The target is a Planctomycetales bacterium protein of the Hsp20/alpha crystallin family, the small heat shock proteins.

Target sequence: MAERHSFFVPTRHPCAPDWQPPVDVYRCPRGWLVKVDLAGVRRDEIRVSCRQRQLVITGERRDCRVIDGQQAYSMEICYSQFERRIELPVEIEQLDIQVDYRDGMLLISLSQEGSS

Starting nanobody (VHH) sequence: QVQLVESGGGLVQAGGSLRLSCAVSGRSIRNRTVGWFRQAPGKEREFVATIRGSSSDTLYADSVKGRFTISRDTAKNMVFLQMNSLKIEDTALYYCAVSLINWLGGSYGPSDYNYWGQGTQVTVSS

The predicted pose of the binder on its target:
């Protein structure tokens, strides 16, 4: 049961202590769209905040499977705490920010509030 | 210059009711997460209630569920906390707070909020 582990045993978790989720940033006619890949992260584990020109996405991706006798064979997925800082070329605090989370993808739309 | 001014606190008998108000100036609360916190003497500031962004989802601390109701009026840029069936342990300084962004989850800690009021005292007597 545990023997074959001697040939392909990884030595450590690949992204300790923190990992950074992948991000796409789009310029749109009415503002910006930021997409963050958070597959496997629960909606209630995601925190989005901003200050000045910076979006900060933090949270935790929990490893959902812990069973007796489990031994690492090959590991590439990052777990535990994540943090991603995204700087836009505009002041964010004045923008209308809409946040949605679908199918493991975080969507952040940033647009100008009215003319004033 | 975002400013938050709480009002409506005071002395009330146990079992009574109070309605707290928070006037926000300098920034619209539309599409923003707003909340109430409280701090009793010698204790840490604790979460009471929040309304998240444009979804209007509400969350309450277990100790106030069913007794307190958070609401807002985006046209007047105001946040409210209706407190019913007040208990002595509800005695505290109550703070209004605003976050810059819609939250998806985890809006329970003071560090999750960017702007704070000065607080309004609520004192519940037996």
């Amino acid at each position: 049961m545990a023997e074959r582990h001697s040939f392909f045993v990884p030595t450590r978790h690949p992204c300790a202590p923190d990992w950074q989720p992948p991000v796409d940033v789009y310029r749109c006619p009415r503002g910006w769209l930021v997409k963050v890949d958070l597959a496997g992260v629960r909606r209630d584990e995601i925190r989005v905040s901003c200050r000045q020109r910076q979006l900060v996405i933090t949270g935790e991706r929990r490893d959902c499977r812990v069973i007796d006798g489990q031994q690492a064979y090959s590991m590439e997925i990052c777990y535990s705490q994540f943090e991603r800082r995204i700087e836009l070329p505009v002041e964010i605090e004045q923008l209308d920010i809409q946040v949605d989370y679908r199918d493991g993808m975080l969507l952040i739309s940033l647009s100008q509030e009215g003319s004033s | 210059q975002v400013q938050l001014v709480e009002s409506g606190g005071g002395l009330v008998q146990a079992g009574g009711s109070l309605r707290l108000s928070c006037a926000v100036s300098g920034r619209s609360i539309r599409n923003r997460t707003v909340g109430w916190f409280r701090q009793a003497p010698g204790k840490e500031r604790e979460f009471v209630a929040t309304i998240r962004g444009s979804s209007s989802d509400t969350l309450y601390a277990d100790s106030v569920k069913g007794r307190f109701t958070i609401s807002r009026d985006t046209a007047k840029n105001m946040v409210f906390l209706q407190m019913n069936s007040l208990k002595i342990e509800d005695t505290a300084l109550y703070y209004c707070a605003v976050s810059l962004i819609n939250w998806l989850g985890g809006s329970y800690g003071p560090s999750d909020y960017n702007y704070w009021g000065q607080g309004t005292q609520v004192t519940v007597s037996s």

The site centres on two target strands, Ile46 to Cys50 and Asp96 to Tyr101, bordered by helical Arg43 and Asp44 and a loop carrying Glu93. The nanobody initially meets it mainly through CDR3, where Leu100, Ile101 and Trp103 provide packing and Asn102 hydrogen-bonds to the target backbone. Numbering runs sequentially along each chain, without an antibody scheme. All structures and outcomes here are computed, not measured, so real binding may differ.

Each mutant is made from, and compared with, the baseline, meaning the best design up to that point.

## Mutant 1: N114H

N114H scores level with the starting design, which remains the baseline. In CDR3, Asn114 only grazes the target's Cys50 and Arg51, and histidine similarly brushes Glu93. One marginal contact replaces another, and a new salt bridge from binder Arg27 to target Glu113 brings no net gain.

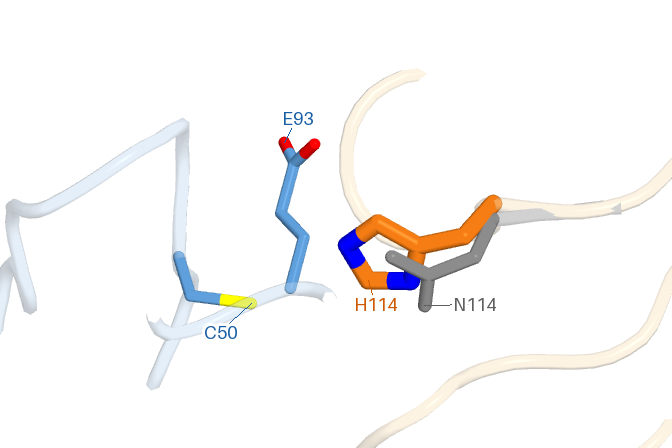
N114H near Cys50 and Glu93, with the old side chain gray, the new one orange and target residues blue. In every panel, a dashed line is a polar contact in that particular model; only those that persist from model to model count as bonds in the text.

## Mutant 2: I101G+W103K+L104R

I101G+W103K+L104R underperforms in silico. Binder Ile101 originally rests against target Val48, Ser49, Cys50 and Ile97, while Trp103 and, faintly, Leu104 meet target Ile46. The mutant cannot be placed reliably. Stripping hydrophobic side chains from CDR3 is the likely cause, though no single mutation can be blamed.

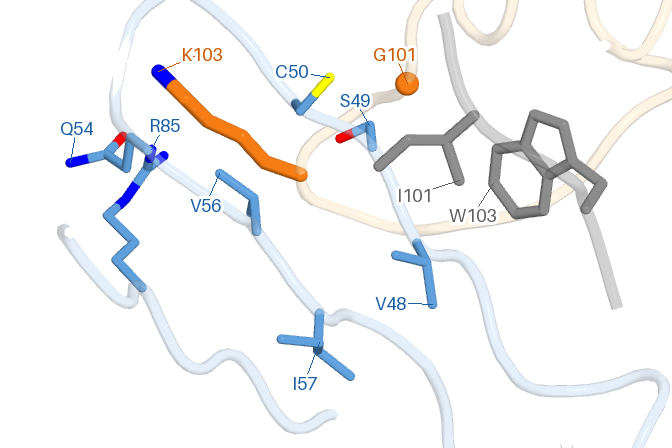
W103K and I101G overlaid on the earlier pose, with target Val48, Ser49 and Cys50.

## Mutant 3: W103Y

W103Y scores below the baseline. The tryptophan lies against target Ile46, whereas the tyrosine version has no dependable pose. An aromatic ring alone seems insufficient, perhaps because tyrosine offers less nonpolar surface than the indole.

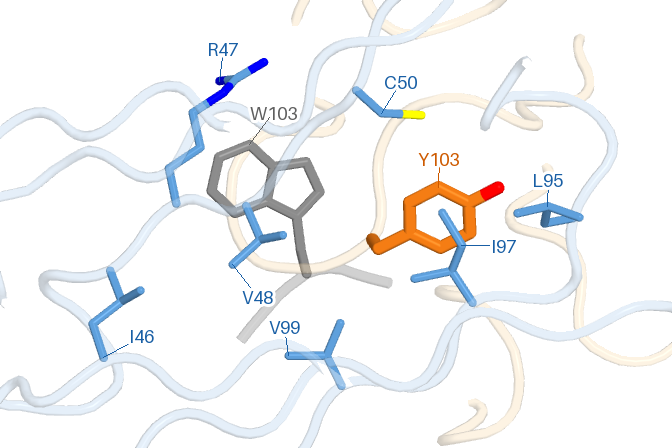
W103Y among target Ile46, Val48, Ile97 and Val99.

## Mutant 4: N114Q

N114Q outperforms the baseline in silico by a wide margin and replaces it. The glutamine merely skims target Val48 instead of Cys50 and Arg51, which hardly explains the gain. However, the pose shifts: binder Ile101 reaches target Val99, and binder Asn102 hydrogen-bonds to Asp96 and pairs backbones with Ile97. This fuller engagement of the strand apparently outweighs losing the binder's Leu100 contact with Glu93 and its Asp112 salt bridge to Arg47.

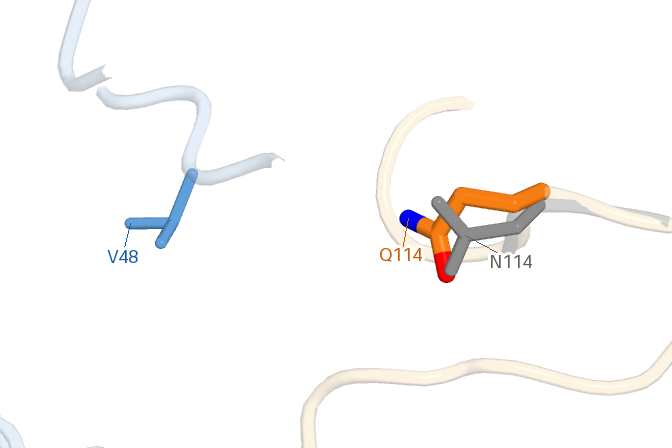
N114Q beside target Val48.

## Mutant 5: N31Y

N31Y, in CDR1, is far inferior by the score. Asparagine only brushes target Asp96 and Glu113, while tyrosine presses against Asp96 and the binder moves. Its Asp112 regains the salt bridge to Arg47, but its Ile101 loses Val48, Ile97 and Val99. Contact at the rim seems to come at the expense of central packing.

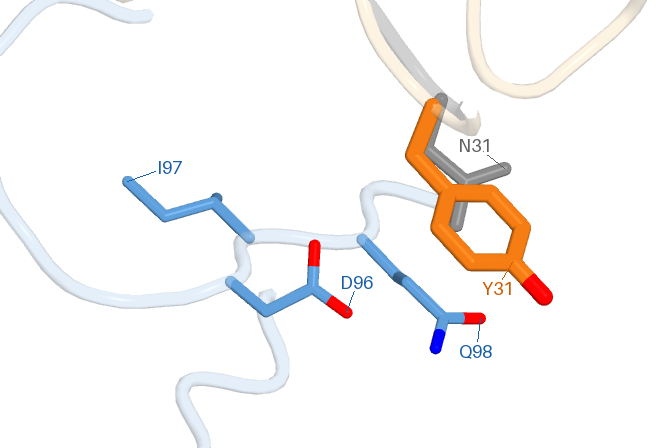
N31Y with target Asp96, Ile97 and Gln98.

## Mutant 6: I101V

With I101V, the design scores far below the baseline. Isoleucine spans target Val48, Ile97 and Val99, and the valine mutant yields no trustworthy pose. In this background, shortening the side chain by one carbon may leave too little packing to seat CDR3.

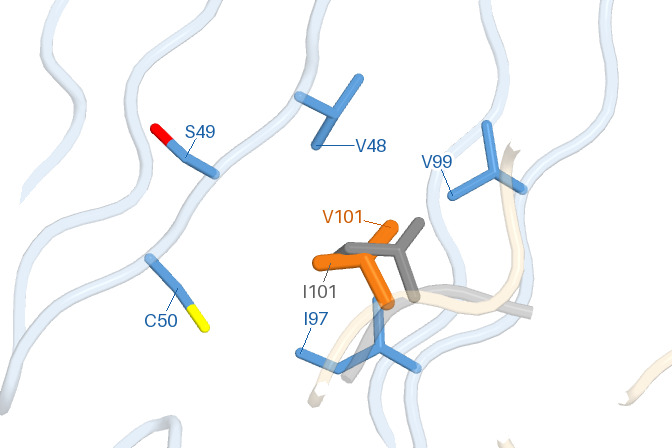
I101V with target Val48, Ile97 and Val99.

## Mutant 7: R27H+L100W+W103F

R27H+L100W+W103F underperforms heavily in silico. In the baseline, binder Arg27 bonds to target Glu93, Leu100 covers target Cys50, and Trp103 nestles among target Arg43, Ile46, Val48, Val99 and Leu106. No reliable complex emerges for the mutant. Phenylalanine may underfill that hollow and tryptophan may crowd Cys50, but the effects cannot be separated.

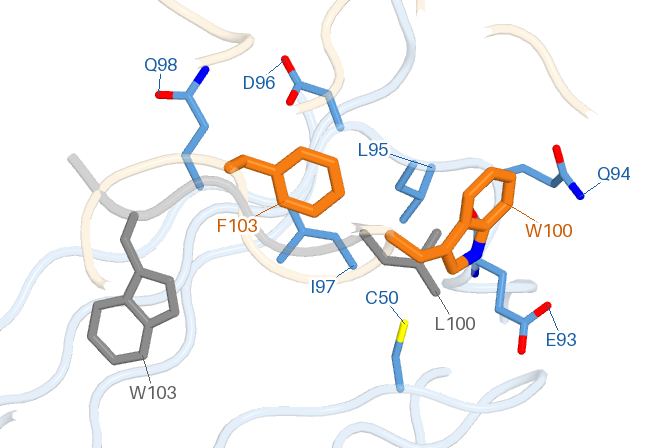
W103F and L100W overlaid on the earlier pose, with target Cys50, Glu93 and Ile97.

## Mutant 8: L100Y

L100Y scores far below the baseline. Leucine's packing against target Cys50 gives way to a glancing contact with Glu93, and the pose changes. Binder Ile101 leaves target Ile97 and Val99 for Cys50, and binder Asn102 loses its bond to Asp96. New CDR1 salt bridges do not compensate, suggesting that the fit along the strand matters more.

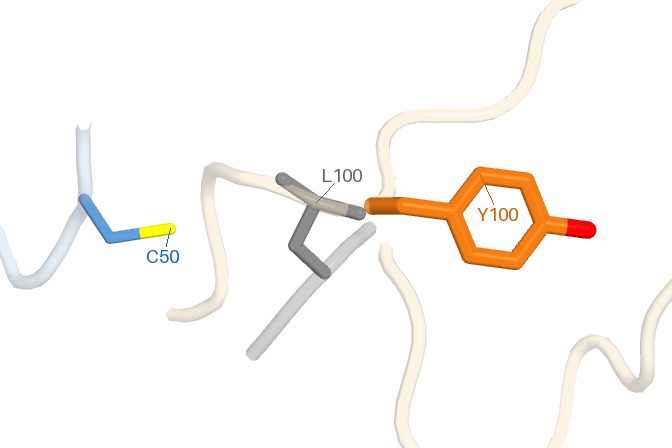
L100Y beside target Cys50.

## Mutant 9: R27H+L100I+D112Y

R27H+L100I+D112Y is inferior by the score. Isoleucine keeps target Cys50 and adds Glu93, but histidine trades arginine's bonds to Glu93 for packing on target Gln94. Tyrosine gives up aspartate's salt bridge to target Arg43, and binder Asn102 releases Asp96. These polar losses plausibly outweigh the hydrogen bonds gained by binder Leu104 and Tyr115.

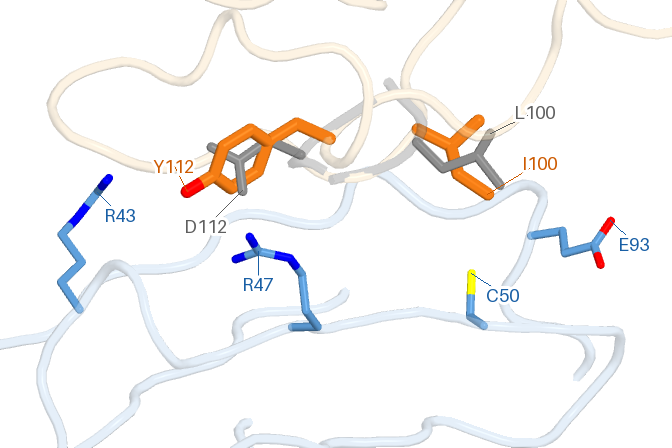
L100I and D112Y with target Arg43, Arg47, Cys50 and Glu93.

## Mutant 10: G109L

G109L scores above the baseline and is carried forward alongside N114Q. This CDR3 glycine has no lasting target contact, whereas leucine leans on Arg43 and Asp44 in the target's helix. Even charged residues offer carbon atoms to pack against, which probably explains the benefit. Elsewhere, binder Asn102 gains a hydrogen bond to the Ile97 backbone, while binder Ser111 loses one to Arg47.

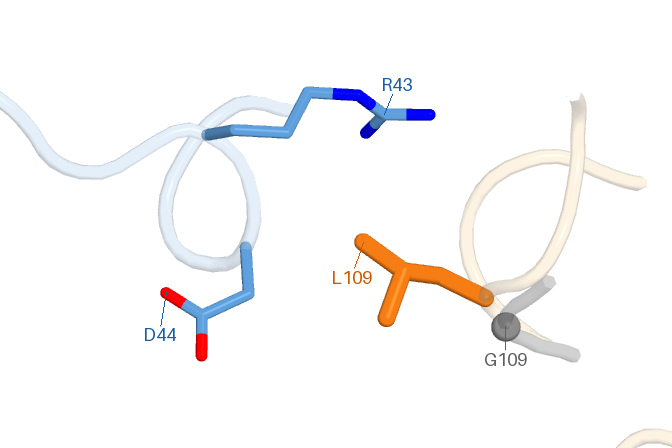
G109L with target Arg43 and Asp44.

## Mutant 11: L109T

L109T underperforms the new baseline in silico. Threonine does not maintain leucine's contact with target Arg43 and Asp44. It is presumably too short to reach the helix, which supports the idea that leucine helps through packing.

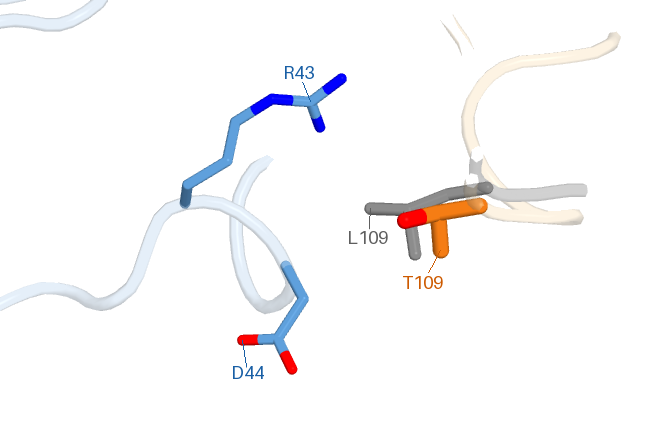
L109T near target Arg43 and Asp44.

## Mutant 12: N31R

N31R leaves the score essentially unchanged and is not kept. Asparagine skims target Asp96 and Ser115, while arginine lies against Glu113, and binder Ser54 loses a hydrogen bond to target Gln98. These peripheral changes may simply cancel.

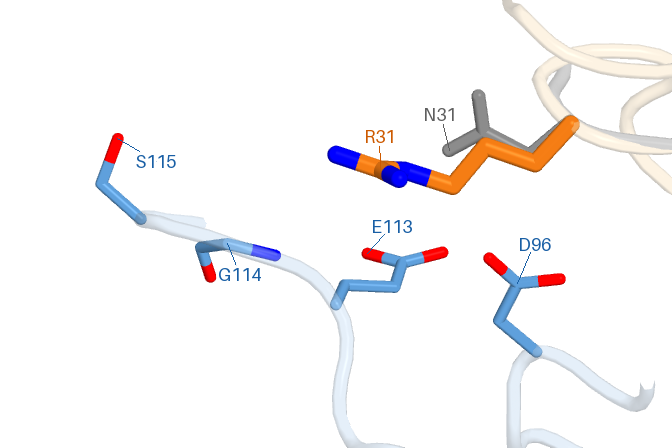
N31R with target Asp96, Glu113 and Ser115.

## Mutant 13: I101V+G105S+Q114H

I101V+G105S+Q114H is superior by the score and becomes the baseline. Valine retains target Ile97 and Val99 but gives up Val48. Histidine, unlike the loosely touching glutamine, hydrogen-bonds to the backbone of that same Val48 and rests on target Ser49. Serine adds only a faint touch on target Arg43, where glycine had no steady contact.

Valine alone was very costly, and histidine at 114 did nothing for the starting design. Histidine may now hold the strand that valine releases, but the background has also changed, so credit belongs to the combination.

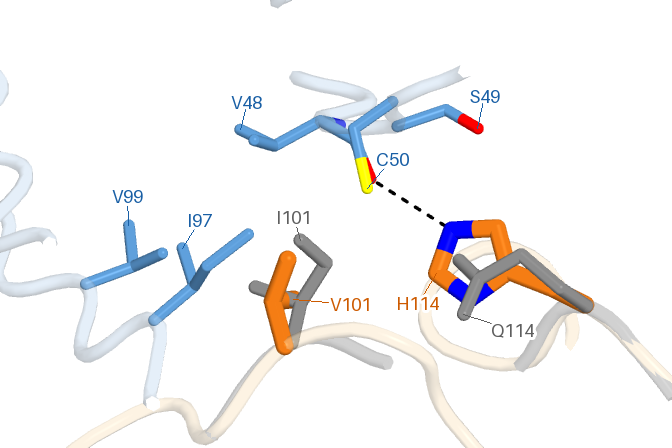
I101V and Q114H with target Val48, Ser49, Ile97 and Val99.

## Mutant 14: R32Q+V101Q+N102L

R32Q+V101Q+N102L scores far below the baseline. Binder Asn102 had bonded to target Asp96 and paired backbones with Ile97 and Val99; leucine pairs with Val48 instead. Binder Gln101 also moves to the Val48 strand, Leu104 loses its pairing with target Val99, and Gln32 lacks arginine's bond to target Glu93. Reversing the nonpolar and polar pattern at 101 and 102 may be what displaces the loop, though neither mutation is tested alone.

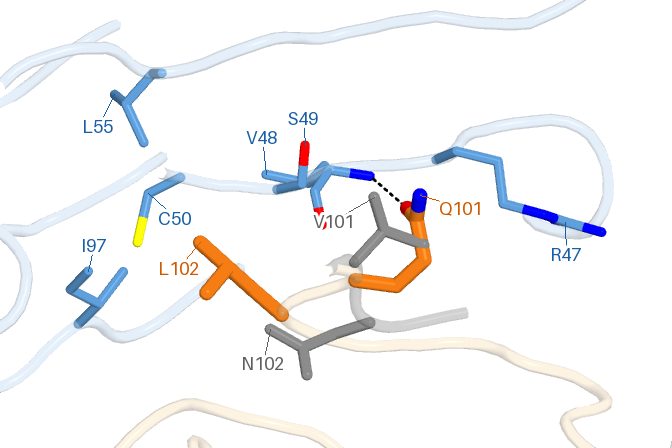
N102L and V101Q with target Arg47, Val48, Cys50 and Ile97.

## Mutant 15: L100V

L100V underperforms sharply in silico. Valine meets target Glu93 instead of Cys50, and the binder repositions, its Val101 losing Val99 and its Asn102 losing the bond to Asp96. Since both smaller valine and larger tyrosine disturb the pose, leucine's size and shape appear to set the position of CDR3.

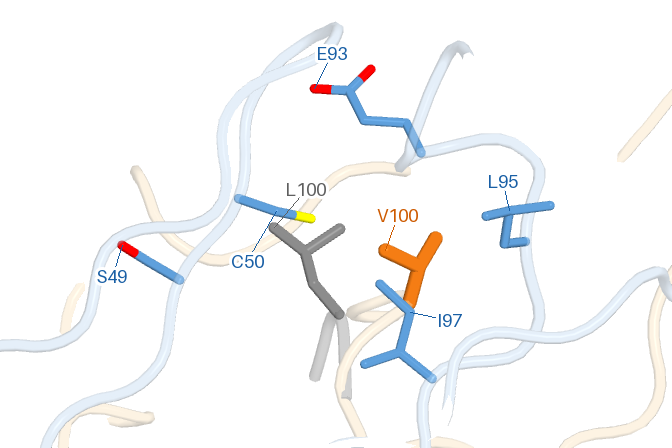
L100V with target Cys50, Glu93 and Ile97.

## Mutant 16: L109Y

L109Y scores on a par with the baseline, so leucine stays. Leucine now contacts only target Asp44, and tyrosine covers Arg43 as well. The position evidently has room for a ring without profiting from it.

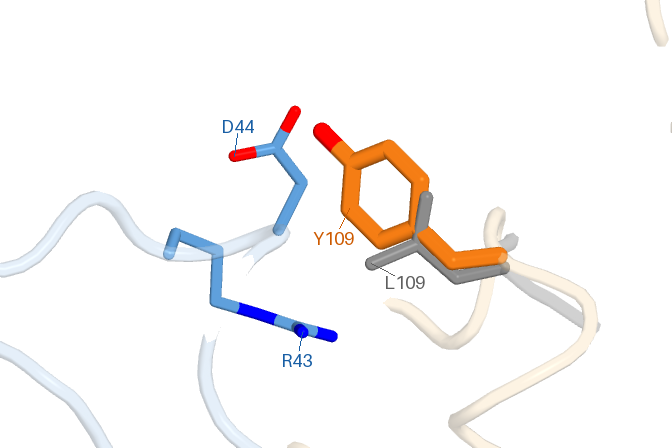
L109Y beside target Arg43 and Asp44.

## Mutant 17: L109M

L109M roughly matches the baseline in silico and is not adopted. Methionine extends leucine's contact with target Asp44 to Arg43, to which binder Ser105 also gains a hydrogen bond. Reaching the helix seems to matter more than the exact side chain.

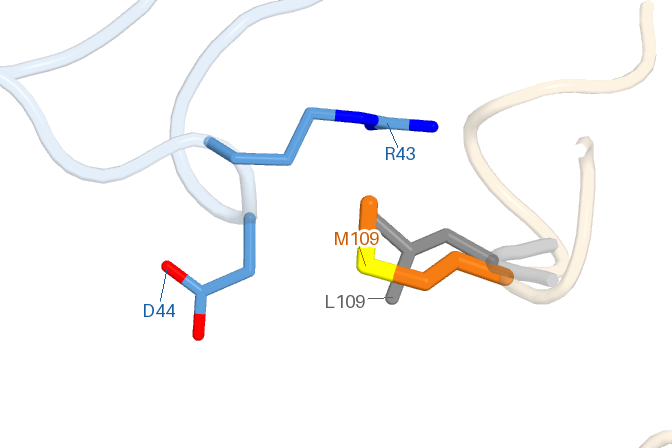
L109M with target Arg43 and Asp44.

## Mutant 18: R32K

R32K, in CDR1, makes no appreciable difference to the score, and the baseline stands. Arginine hydrogen-bonds to the backbone of target Glu93, and lysine to those of Glu93 and Leu95. Either long, positive side chain appears able to serve this loop.

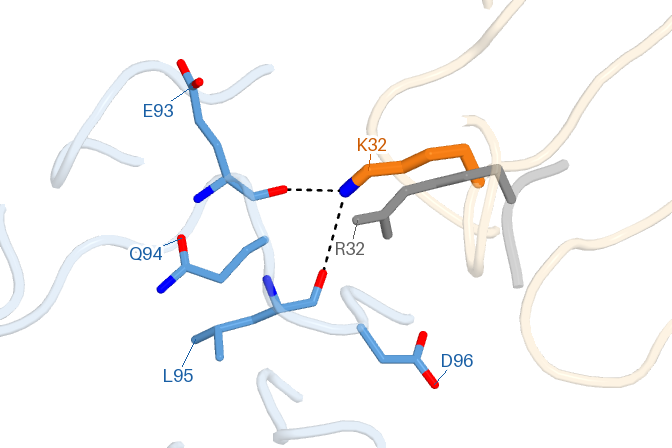
R32K beside the target segment from Glu93 to Asp96.

## The resulting design and the target's preferences

The best design is mutant 13, which carries I101V+G105S+G109L+N114H relative to the starting nanobody. It scores far above the start, and its interface is predicted with confidence.

Final sequence: QVQLVESGGGLVQAGGSLRLSCAVSGRSIRNRTVGWFRQAPGKEREFVATIRGSSSDTLYADSVKGRFTISRDTAKNMVFLQMNSLKIEDTALYYCAVSLVNWLSGSYLPSDYHYWGQGTQVTVSS

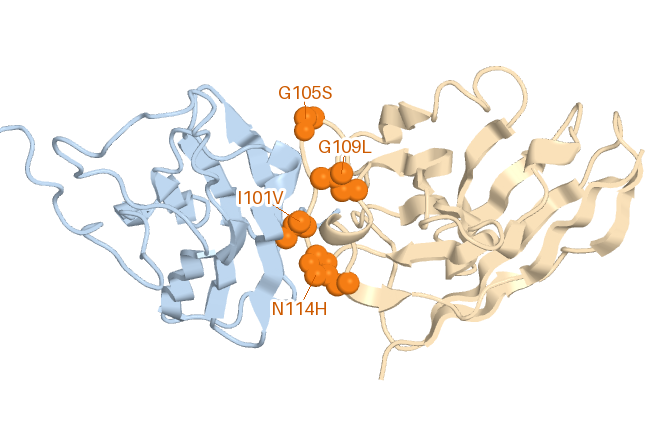
The final complex, with the target pale blue, the binder pale orange and side chains that differ from the start as orange spheres.

The predictions favor a CDR3 that pairs with the target's strand: the backbones of binder Asn102 and Leu104 bond along target Ile97 and Val99, while the asparagine also bonds to Asp96. Hydrophobic side chains surround this pairing. The binder does best with leucine at 100 against Cys50, a branched aliphatic residue at 101 against Ile97 and Val99, and tryptophan at 103 in the hollow lined by Ile46, Val48, Val99 and Leu106. Valine at 101 is favored only in the design that also has Ser105, Leu109 and His114.

Around that core, the favored binder has a sizeable, largely nonpolar residue at 109 to reach the helix, with leucine, methionine and tyrosine about equal. It also keeps Asp112 opposite target Arg43, His114 against the target's Val48 backbone, and arginine or lysine at 32 for the target's Glu93 loop.

The predictions argue against valine or tyrosine at binder position 100, replacing Trp103, tyrosine at 31, and short residues at 109. Above all, they disfavor mutations that add contacts at the rim while drawing binder residues 101 and 102 away from target Asp96, Ile97 and Val99.